# Designing an antibody Fv against RsfS

Our target was ribosomal silencing factor RsfS from Aminobacteriaceae.

Target sequence: MSDKKELVNQYMFLLDALADKRGLDITLMDLGEKSTISDTFILVTANSDIHMGTLLNATEEALDKKGVSSIIEGRNSTQWCLIDAGNIVIHIFSRKGREFYHLEKVWGDCPSYSYEYLD

Starting Fv, numbered sequentially along each chain: VH: EVQLVQSGAEVKKPGASVKVSCKASGYTFNLVIMHWVRQAPGQGLEWIGYIIPAIDSTTYRRKFQGRVTMTADTSTSTVYMELSSLRSEDTAVYYCARKPLFPLPGLYKVYWGQGTLVTVSS VL: DVQVTQSPSSLSASVGDRVTITCRSSQSVLVRKGKSLLSWYLHKPGKAPQLLIYEASTRASGVPDRFSGSGSGTDFTLTISSLQPEDFATYYCQQENWYPWTFGQGTKVEIK

Folding the sequences together gives this model.
Amino acid sequence: MSDKKELVNQYMFLLDALADKRGLDITLMDLGEKSTISDTFILVTANSDIHMGTLLNATEEALDKKGVSSIIEGRNSTQWCLIDAGNIVIHIFSRKGREFYHLEKVWGDCPSYSYEYLD
Amino acid sequence: EVQLVQSGAEVKKPGASVKVSCKASGYTFNLVIMHWVRQAPGQGLEWIGYIIPAIDSTTYRRKFQGRVTMTADTSTSTVYMELSSLRSEDTAVYYCARKPLFPLPGLYKVYWGQGTLVTVSS
Amino acid sequence: DVQVTQSPSSLSASVGDRVTITCRSSQSVLVRKGKSLLSWYLHKPGKAPQLLIYEASTRASGVPDRFSGSGSGTDFTLTISSLQPEDFATYYCQQENWYPWTFGQGTKVEIK
Repeated sequence: MSDKKELVNQYMFLLDALADKRGLDITLMDLGEKSTISDTFILVTANSDIHMGTLLNATEEALDKKGVSSIIEGRNSTQWCLIDAGNIVIHIFSRKGREFYHLEKVWGDCPSYSYEYLD
Repeated sequence: EVQLVQSGAEVKKPGASVKVSCKASGYTFNLVIMHWVRQAPGQGLEWIGYIIPAIDSTTYRRKFQGRVTMTADTSTSTVYMELSSLRSEDTAVYYCARKPLFPLPGLYKVYWGQGTLVTVSS
Repeated sequence: DVQVTQSPSSLSASVGDRVTITCRSSQSVLVRKGKSLLSWYLHKPGKAPQLLIYEASTRASGVPDRFSGSGSGTDFTLTISSLQPEDFATYYCQQENWYPWTFGQGTKVEIK
């Protein structure tokens, strides 16, 4: 586990984009060497299907502005959509989806940082 | 312990459809990718596509696009692969395979079903 | 599609022999952190494929030490250091970096 500040700064543009669109419970998870494919997850909760779409669009726009390509899975899902940007995967959940899939529990050993509490 | 149990062998005529099931037992069905792979007689393994049951996301190999449909019933931990407009060259053993959606070192395990023989003959 | 080519197509060997099988991918399967998404499988008639090696060189859980994988990027080798009676089977490599997943054509290891 290296510098928390460096990882958060690297992905702040995504965190800010989601916060600007009122994403709920925005969390960055540092997977480090525990994942061989992605270093980092961002989790966010939407309060409606329309809100999920808004967060998805904001994520795509932020990645496009940085020239980062991505693949979207579950675009039509009402519970869970993910954006695979290689080194980082952004997970957009409904509240039910966030509670049911509970990714924080699955990777409970990994450091996580709530956006609300970032300096 | 995880087991994948597939439905039994099928004999079909050309032009028909077949629906093969794959039921997972021994753990929760979420956070996985379910792949389908087949082996025709005397041939190697051929990937057909996958489904991510949790988000109902599918990707199919181009040669099967339009003829294959994969679905999941998360309440019964079962995925299905339906192949339509069957031809004699679709005769094969069809396997489902489970991979973790997000692999971690030490947790990367792939489980295979026992295979389902589908024979297409007139 | 990314093509994966195995060599040889078949071989005859005796128990105790050292066996090597090569696999070449038409495009690099190397990803971040220096891992190559190349797997090796053992397949016997009437049974499901069995994962031996993933990420080019990592032995799957429960796989004996006699199996090892090496290589990076495009060129890979599976080695069986001392062949056992249960090792007579067909071996496949598979790349998982590019969709569609593609398998090599297989290498049949037969008893001499």

None of these antibodies was made or tested, so every structure and outcome was computed rather than measured.

## 1. Heavy-chain I33E and I55P

We began with Ile33 in CDR-H1 and Ile55 in CDR-H2, whose contacts were unknown because the starting antibody could not be placed reliably on the target. With I33E and I55P applied, predicted binding was reduced. Placement remained uncertain, so contacts offered no explanation.

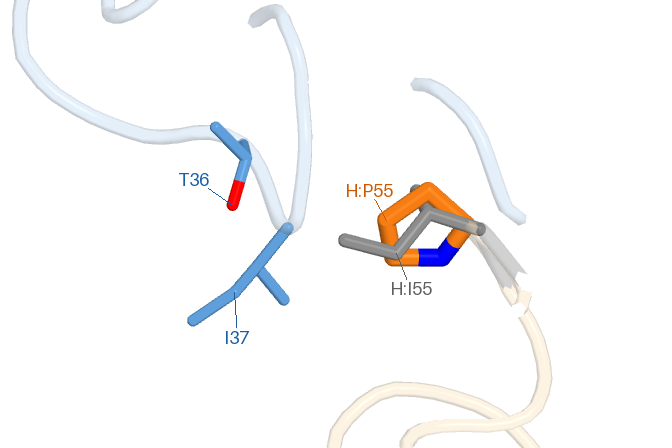
Heavy-chain I55P near target Thr36 and Ile37, with the old binder overlaid on the new pose (old side chain gray, new orange, target residues blue). Dashes in these pictures mark polar contacts in a single prediction; the discussion ignores those that don't recur across predictions.

## 2. Heavy-chain L101P

Leu101 in CDR-H3 likewise had no assignable partner. When L101P went in, computed affinity fell. Proline restricts the backbone, but without a dependable complex, that was only a possible cause.

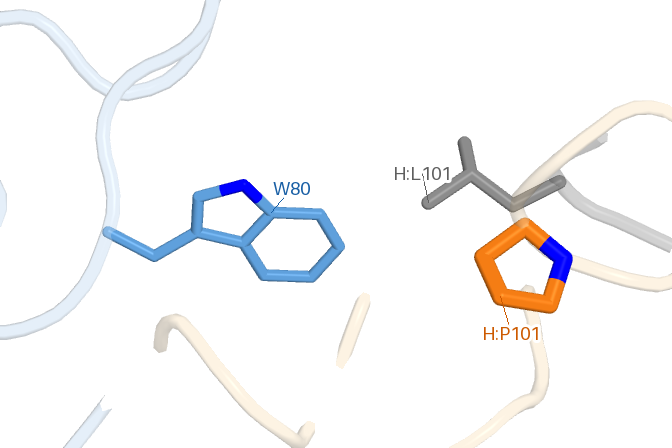
Heavy-chain L101P with target Trp80.

## 3. Heavy-chain F102I, P103N and P105K

These substitutions took an aromatic ring and two prolines, all with unknown contacts, out of CDR-H3. They left the antibody binding less tightly in the prediction. The loop may have become floppier, though no trustworthy binding mode emerged.

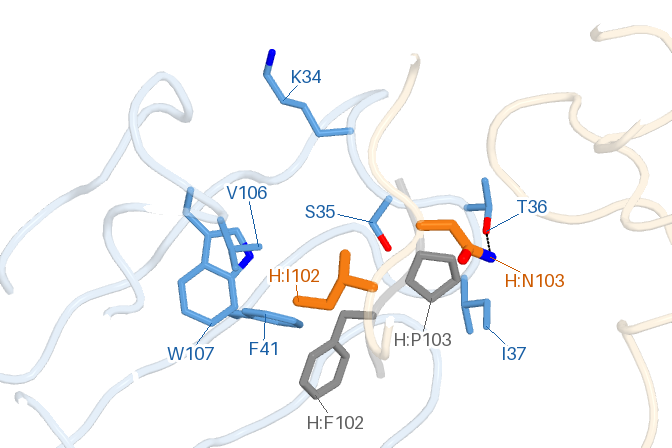
Heavy-chain F102I and P103N with target Thr36, Ile37, Phe41 and Trp107.

## 4. Heavy-chain F102I and light-chain R32W

Here CDR-H3 Phe102 changed alongside CDR-L1 Arg32, neither with established contacts. With both substitutions applied, modelled binding weakened. The structure was too uncertain to tell us why.

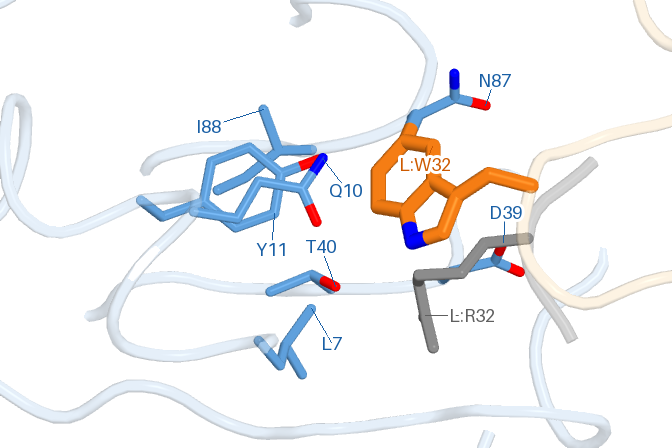
Light-chain R32W near target Tyr11, Asp39 and Asn87, with the old binder overlaid on the new pose.

## 5. Heavy-chain A54G and L104V, light-chain K33V

This variant shortened Ala54 in CDR-H2, Leu104 in CDR-H3 and Lys33 in CDR-L1, whose partners were also unresolved. When these went in, predicted affinity dropped, again without interpretable contacts.

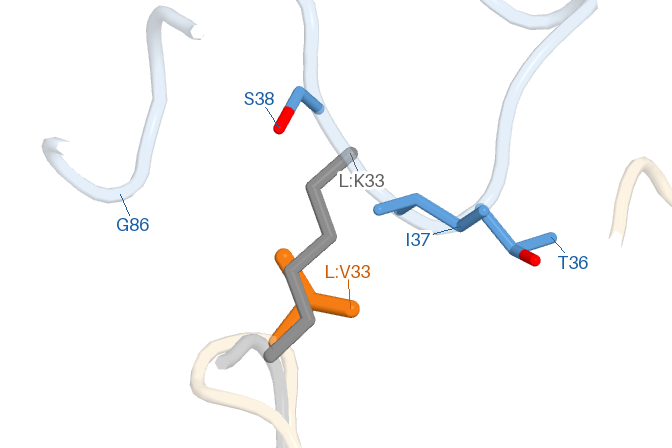
Light-chain K33V near target Thr36, Ile37, Ser38 and Gly86, with the old binder overlaid on the new pose.

## 6. Heavy-chain F102Y

F102Y added a hydroxyl to heavy-chain Phe102, still without a defined site. The antibody was expected to bind less tightly. No reliable complex explained this, and the starting design remained the parent sequence.

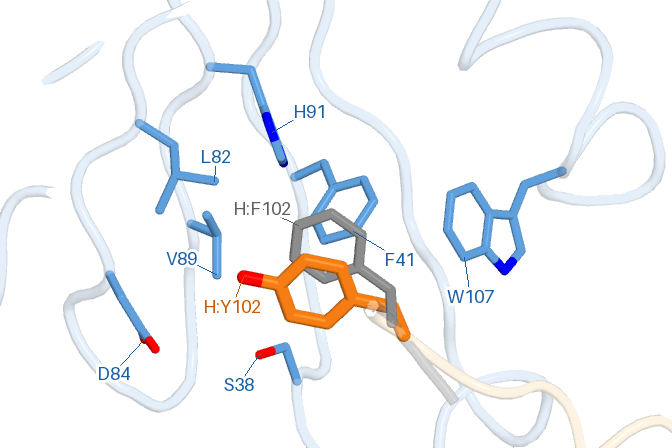
Heavy-chain F102Y with target Phe41, Leu82, Asp84, His91 and Trp107.

## 7. Heavy-chain N30T, I55P and L104R

Next came Asn30, Ile55 and Leu104, one in each heavy-chain CDR, none with known contacts. With these substitutions applied, predicted binding was greatly enhanced, and the variant became the parent sequence.

Now we had an interface to read. Heavy-chain Thr30 rested on target Tyr101, and Pro55 on target Glu73, Trp80 and Leu82. Heavy-chain Arg104 lay against target Trp107, hydrogen-bonded to the Val106 backbone and formed a salt bridge with Asp109. Covering those aromatic residues plausibly settled the antibody, but no single substitution could take the credit.

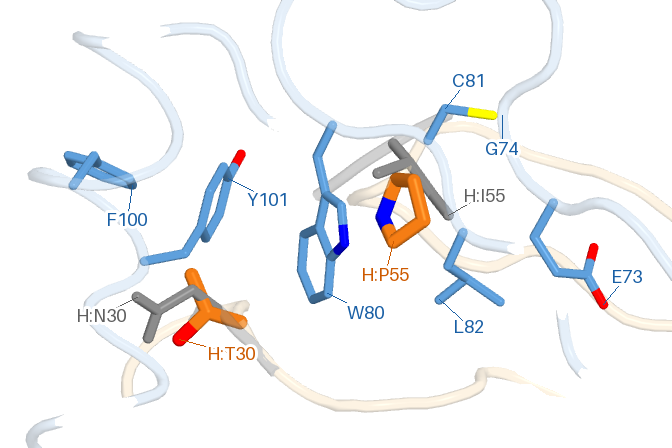
Heavy-chain I55P and N30T with target Glu73, Trp80, Leu82 and Tyr101.

## 8. Heavy-chain P55L

Pro55 in CDR-H2 had touched target Glu73, Trp80 and Leu82. When P55L went in, computed affinity rose, and leucine was carried forward.

The leucine met target Trp80, Cys81 and Leu82. Nearby, heavy-chain Ala54 reached target Trp80 and heavy-chain Ser57 hydrogen-bonded to the target Gly74 backbone, although heavy-chain Pro103 lost target Ile37. Leucine probably suited this hydrophobic patch while freeing the loop from proline's constraint.

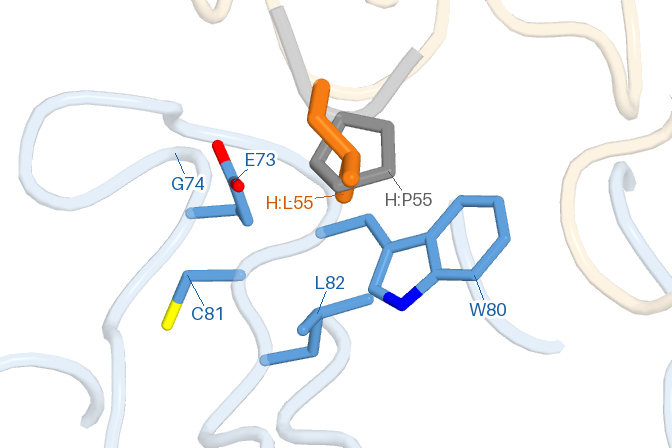
Heavy-chain P55L with target Glu73, Gly74, Trp80, Cys81 and Leu82.

## 9. Heavy-chain R104L and light-chain P100T

Heavy-chain Arg104 had engaged target Val106, Trp107 and Asp109, while Pro100 in CDR-L3 had no consistent partner. Together, the substitutions left the antibody binding much more tightly in the prediction, giving us a new parent sequence.

The restored heavy-chain Leu104 kept only target Trp107, and light-chain Thr100 made no lasting contact. Heavy-chain Phe102 and Pro103 gained target Ile37, and heavy-chain Leu55 traded target Cys81 for Glu73. Heavy-chain Pro105 lost target Ser35, and light-chain Arg32 lost its salt bridge to target Asp39. Better nonpolar packing may have outweighed the lost charge pairs, or the threonine may have helped indirectly.

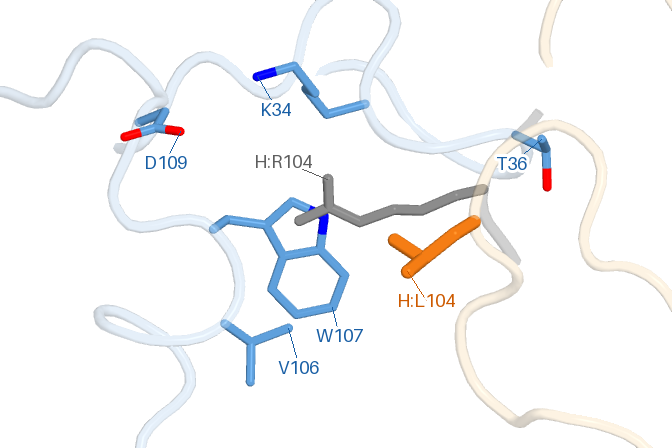
Heavy-chain R104L with target Val106, Trp107 and Asp109.

## 10. Heavy-chain L104W and light-chain R32Y

Heavy-chain Leu104 had leaned on target Trp107. Light-chain Arg32 had lain against target Ile37 and Gly86, hydrogen-bonding to their backbones and forming a salt bridge with Asp84. With both substitutions applied, modelled binding was reduced, and neither was kept.

The tryptophan still touched target Trp107. The tyrosine touched target Gly86 and hydrogen-bonded to Asp84, but the salt bridge and backbone bonds disappeared, and CDR-H3 lost contacts with target Thr36 and Ile37. A neutral ring may have been a poor replacement for arginine's charged, branching tip, though the bulkier tryptophan could also have contributed.

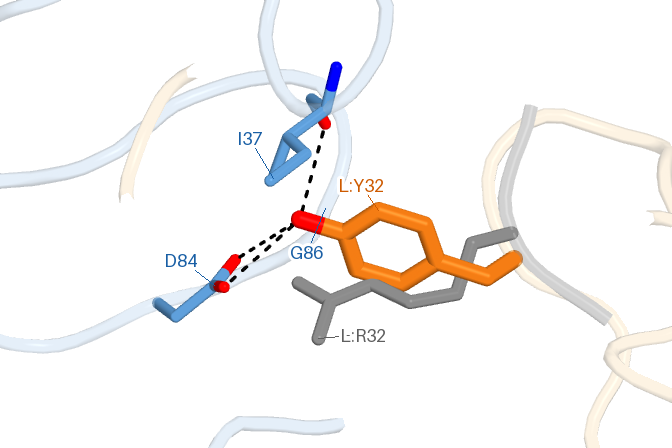
Light-chain R32Y near target Ile37, Asp84 and Gly86, with the old binder overlaid on the new pose.

## 11. Heavy-chain F102I

Phe102 in CDR-H3 had nestled among target Ile37, Phe41, Trp80, His91 and Trp107. When F102I went in alone, predicted affinity fell, so phenylalanine stayed.

Isoleucine reached only target Phe41 and Trp107, and heavy-chain Pro103 and Pro105 lost their hold on target Thr36. The broad ring apparently filled this pocket and positioned the neighbouring backbone for hydrogen bonding.

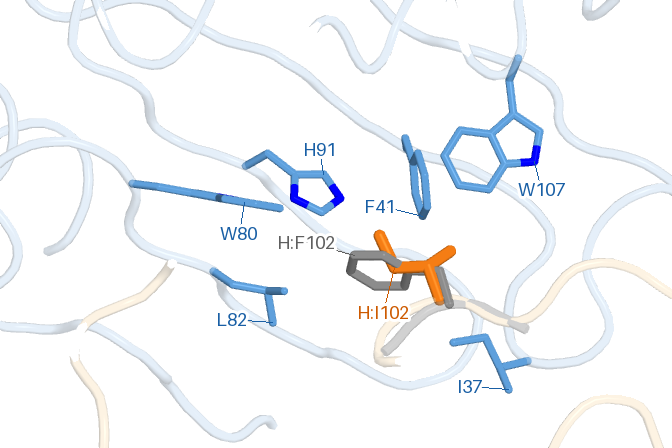
Heavy-chain F102I with target Ile37, Phe41, Trp80, His91 and Trp107.

## 12. Heavy-chain A54V and T59S, light-chain R32G

In CDR-H2, Ala54 had touched target Trp80 and Tyr101, and Thr59 had grazed target Glu73. Light-chain Arg32 had held target Ile37, Asp84 and Gly86. The substitutions were predicted to leave the antibody binding far less tightly, and were dropped.

Valine kept alanine's partners, serine had no stable contact, and glycine merely brushed target Thr36, Ile37 and Asn87. Heavy-chain Phe102 also slipped from target Ile37 and Trp80 toward Leu82. Losing arginine's network seemed the likeliest cause, although it was not isolated.

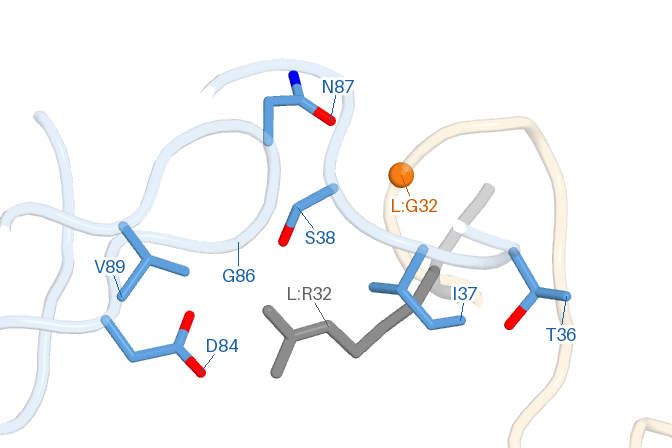
Light-chain R32G with target Thr36, Ile37, Asp84, Gly86 and Asn87.

## 13. Heavy-chain L55M

Leu55 in CDR-H2 had covered target Glu73, Trp80 and Leu82. With L55M applied, computed binding was roughly maintained, and the parent sequence stayed.

Methionine kept the same partners, suggesting room for either hydrophobic side chain. Light-chain Trp98 lost target Ser69 and Ser70 at little apparent cost.

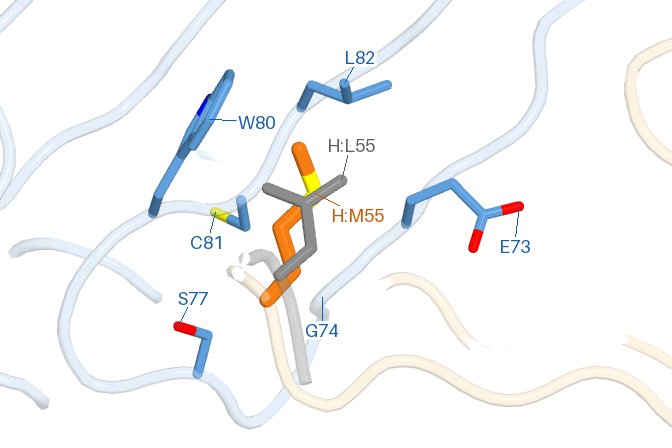
Heavy-chain L55M with target Glu73, Trp80 and Leu82.

## 14. Heavy-chain I52Y and L101F

Ile52 in CDR-H2 had rested on target Glu73, while Leu101 in CDR-H3 had skimmed target Ile37 and Trp80. When both aromatics went in, predicted affinity fell sharply, and neither was retained.

Tyrosine still met target Glu73, and phenylalanine pressed against target Trp80 and Leu82. However, heavy-chain Pro103 lost its hydrogen bond to the target Thr36 backbone, and light-chain Trp98 lost target Ser69 and Ser70. The added bulk may have displaced neighbouring loops.

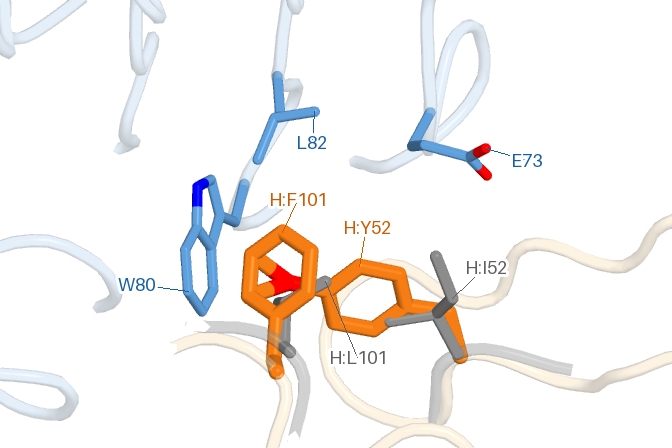
Heavy-chain L101F and I52Y with target Glu73, Trp80 and Leu82.

## What this target wanted

Variant 9 was the best overall, with predicted binding far stronger than at the start. Its net substitutions were heavy-chain N30T and I55L and light-chain P100T.

Final sequence: VH: EVQLVQSGAEVKKPGASVKVSCKASGYTFTLVIMHWVRQAPGQGLEWIGYIIPALDSTTYRRKFQGRVTMTADTSTSTVYMELSSLRSEDTAVYYCARKPLFPLPGLYKVYWGQGTLVTVSS VL: DVQVTQSPSSLSASVGDRVTITCRSSQSVLVRKGKSLLSWYLHKPGKAPQLLIYEASTRASGVPDRFSGSGSGTDFTLTISSLQPEDFATYYCQQENWYTWTFGQGTKVEIK

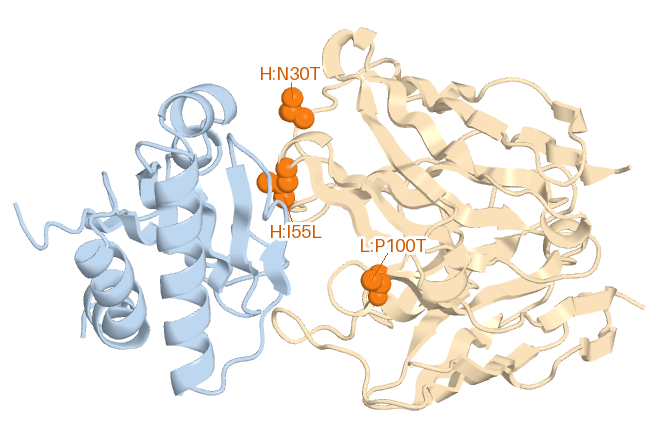
The final complex, with target pale blue, binder pale orange and side chains differing from the start as orange spheres.

So what did the predictions favor? On the heavy chain, they favored phenylalanine at 102 in the target's aromatic pocket, and leucine or methionine at 55 over target Trp80 and Leu82. In support, heavy-chain Thr30 met target Tyr101, Leu104 met target Trp107, the Pro103 backbone bonded to target Thr36, and the Tyr50 and Ser57 hydroxyls suited target Glu73.

On the light chain, the favored design paired positive Arg32 and Lys33 with target Asp84 and Asp39, and laid aromatic Trp98 and Tyr99 over target Ile71 and Asp84, though none was varied alone.

The predictions argued against replacing heavy-chain Phe102, even with tyrosine in the starting design, and against proline at heavy-chain 101. Less certainly, because the substitutions came in groups, they disfavored removing light-chain Arg32 or crowding heavy-chain 52, 101 and 104 with aromatic rings.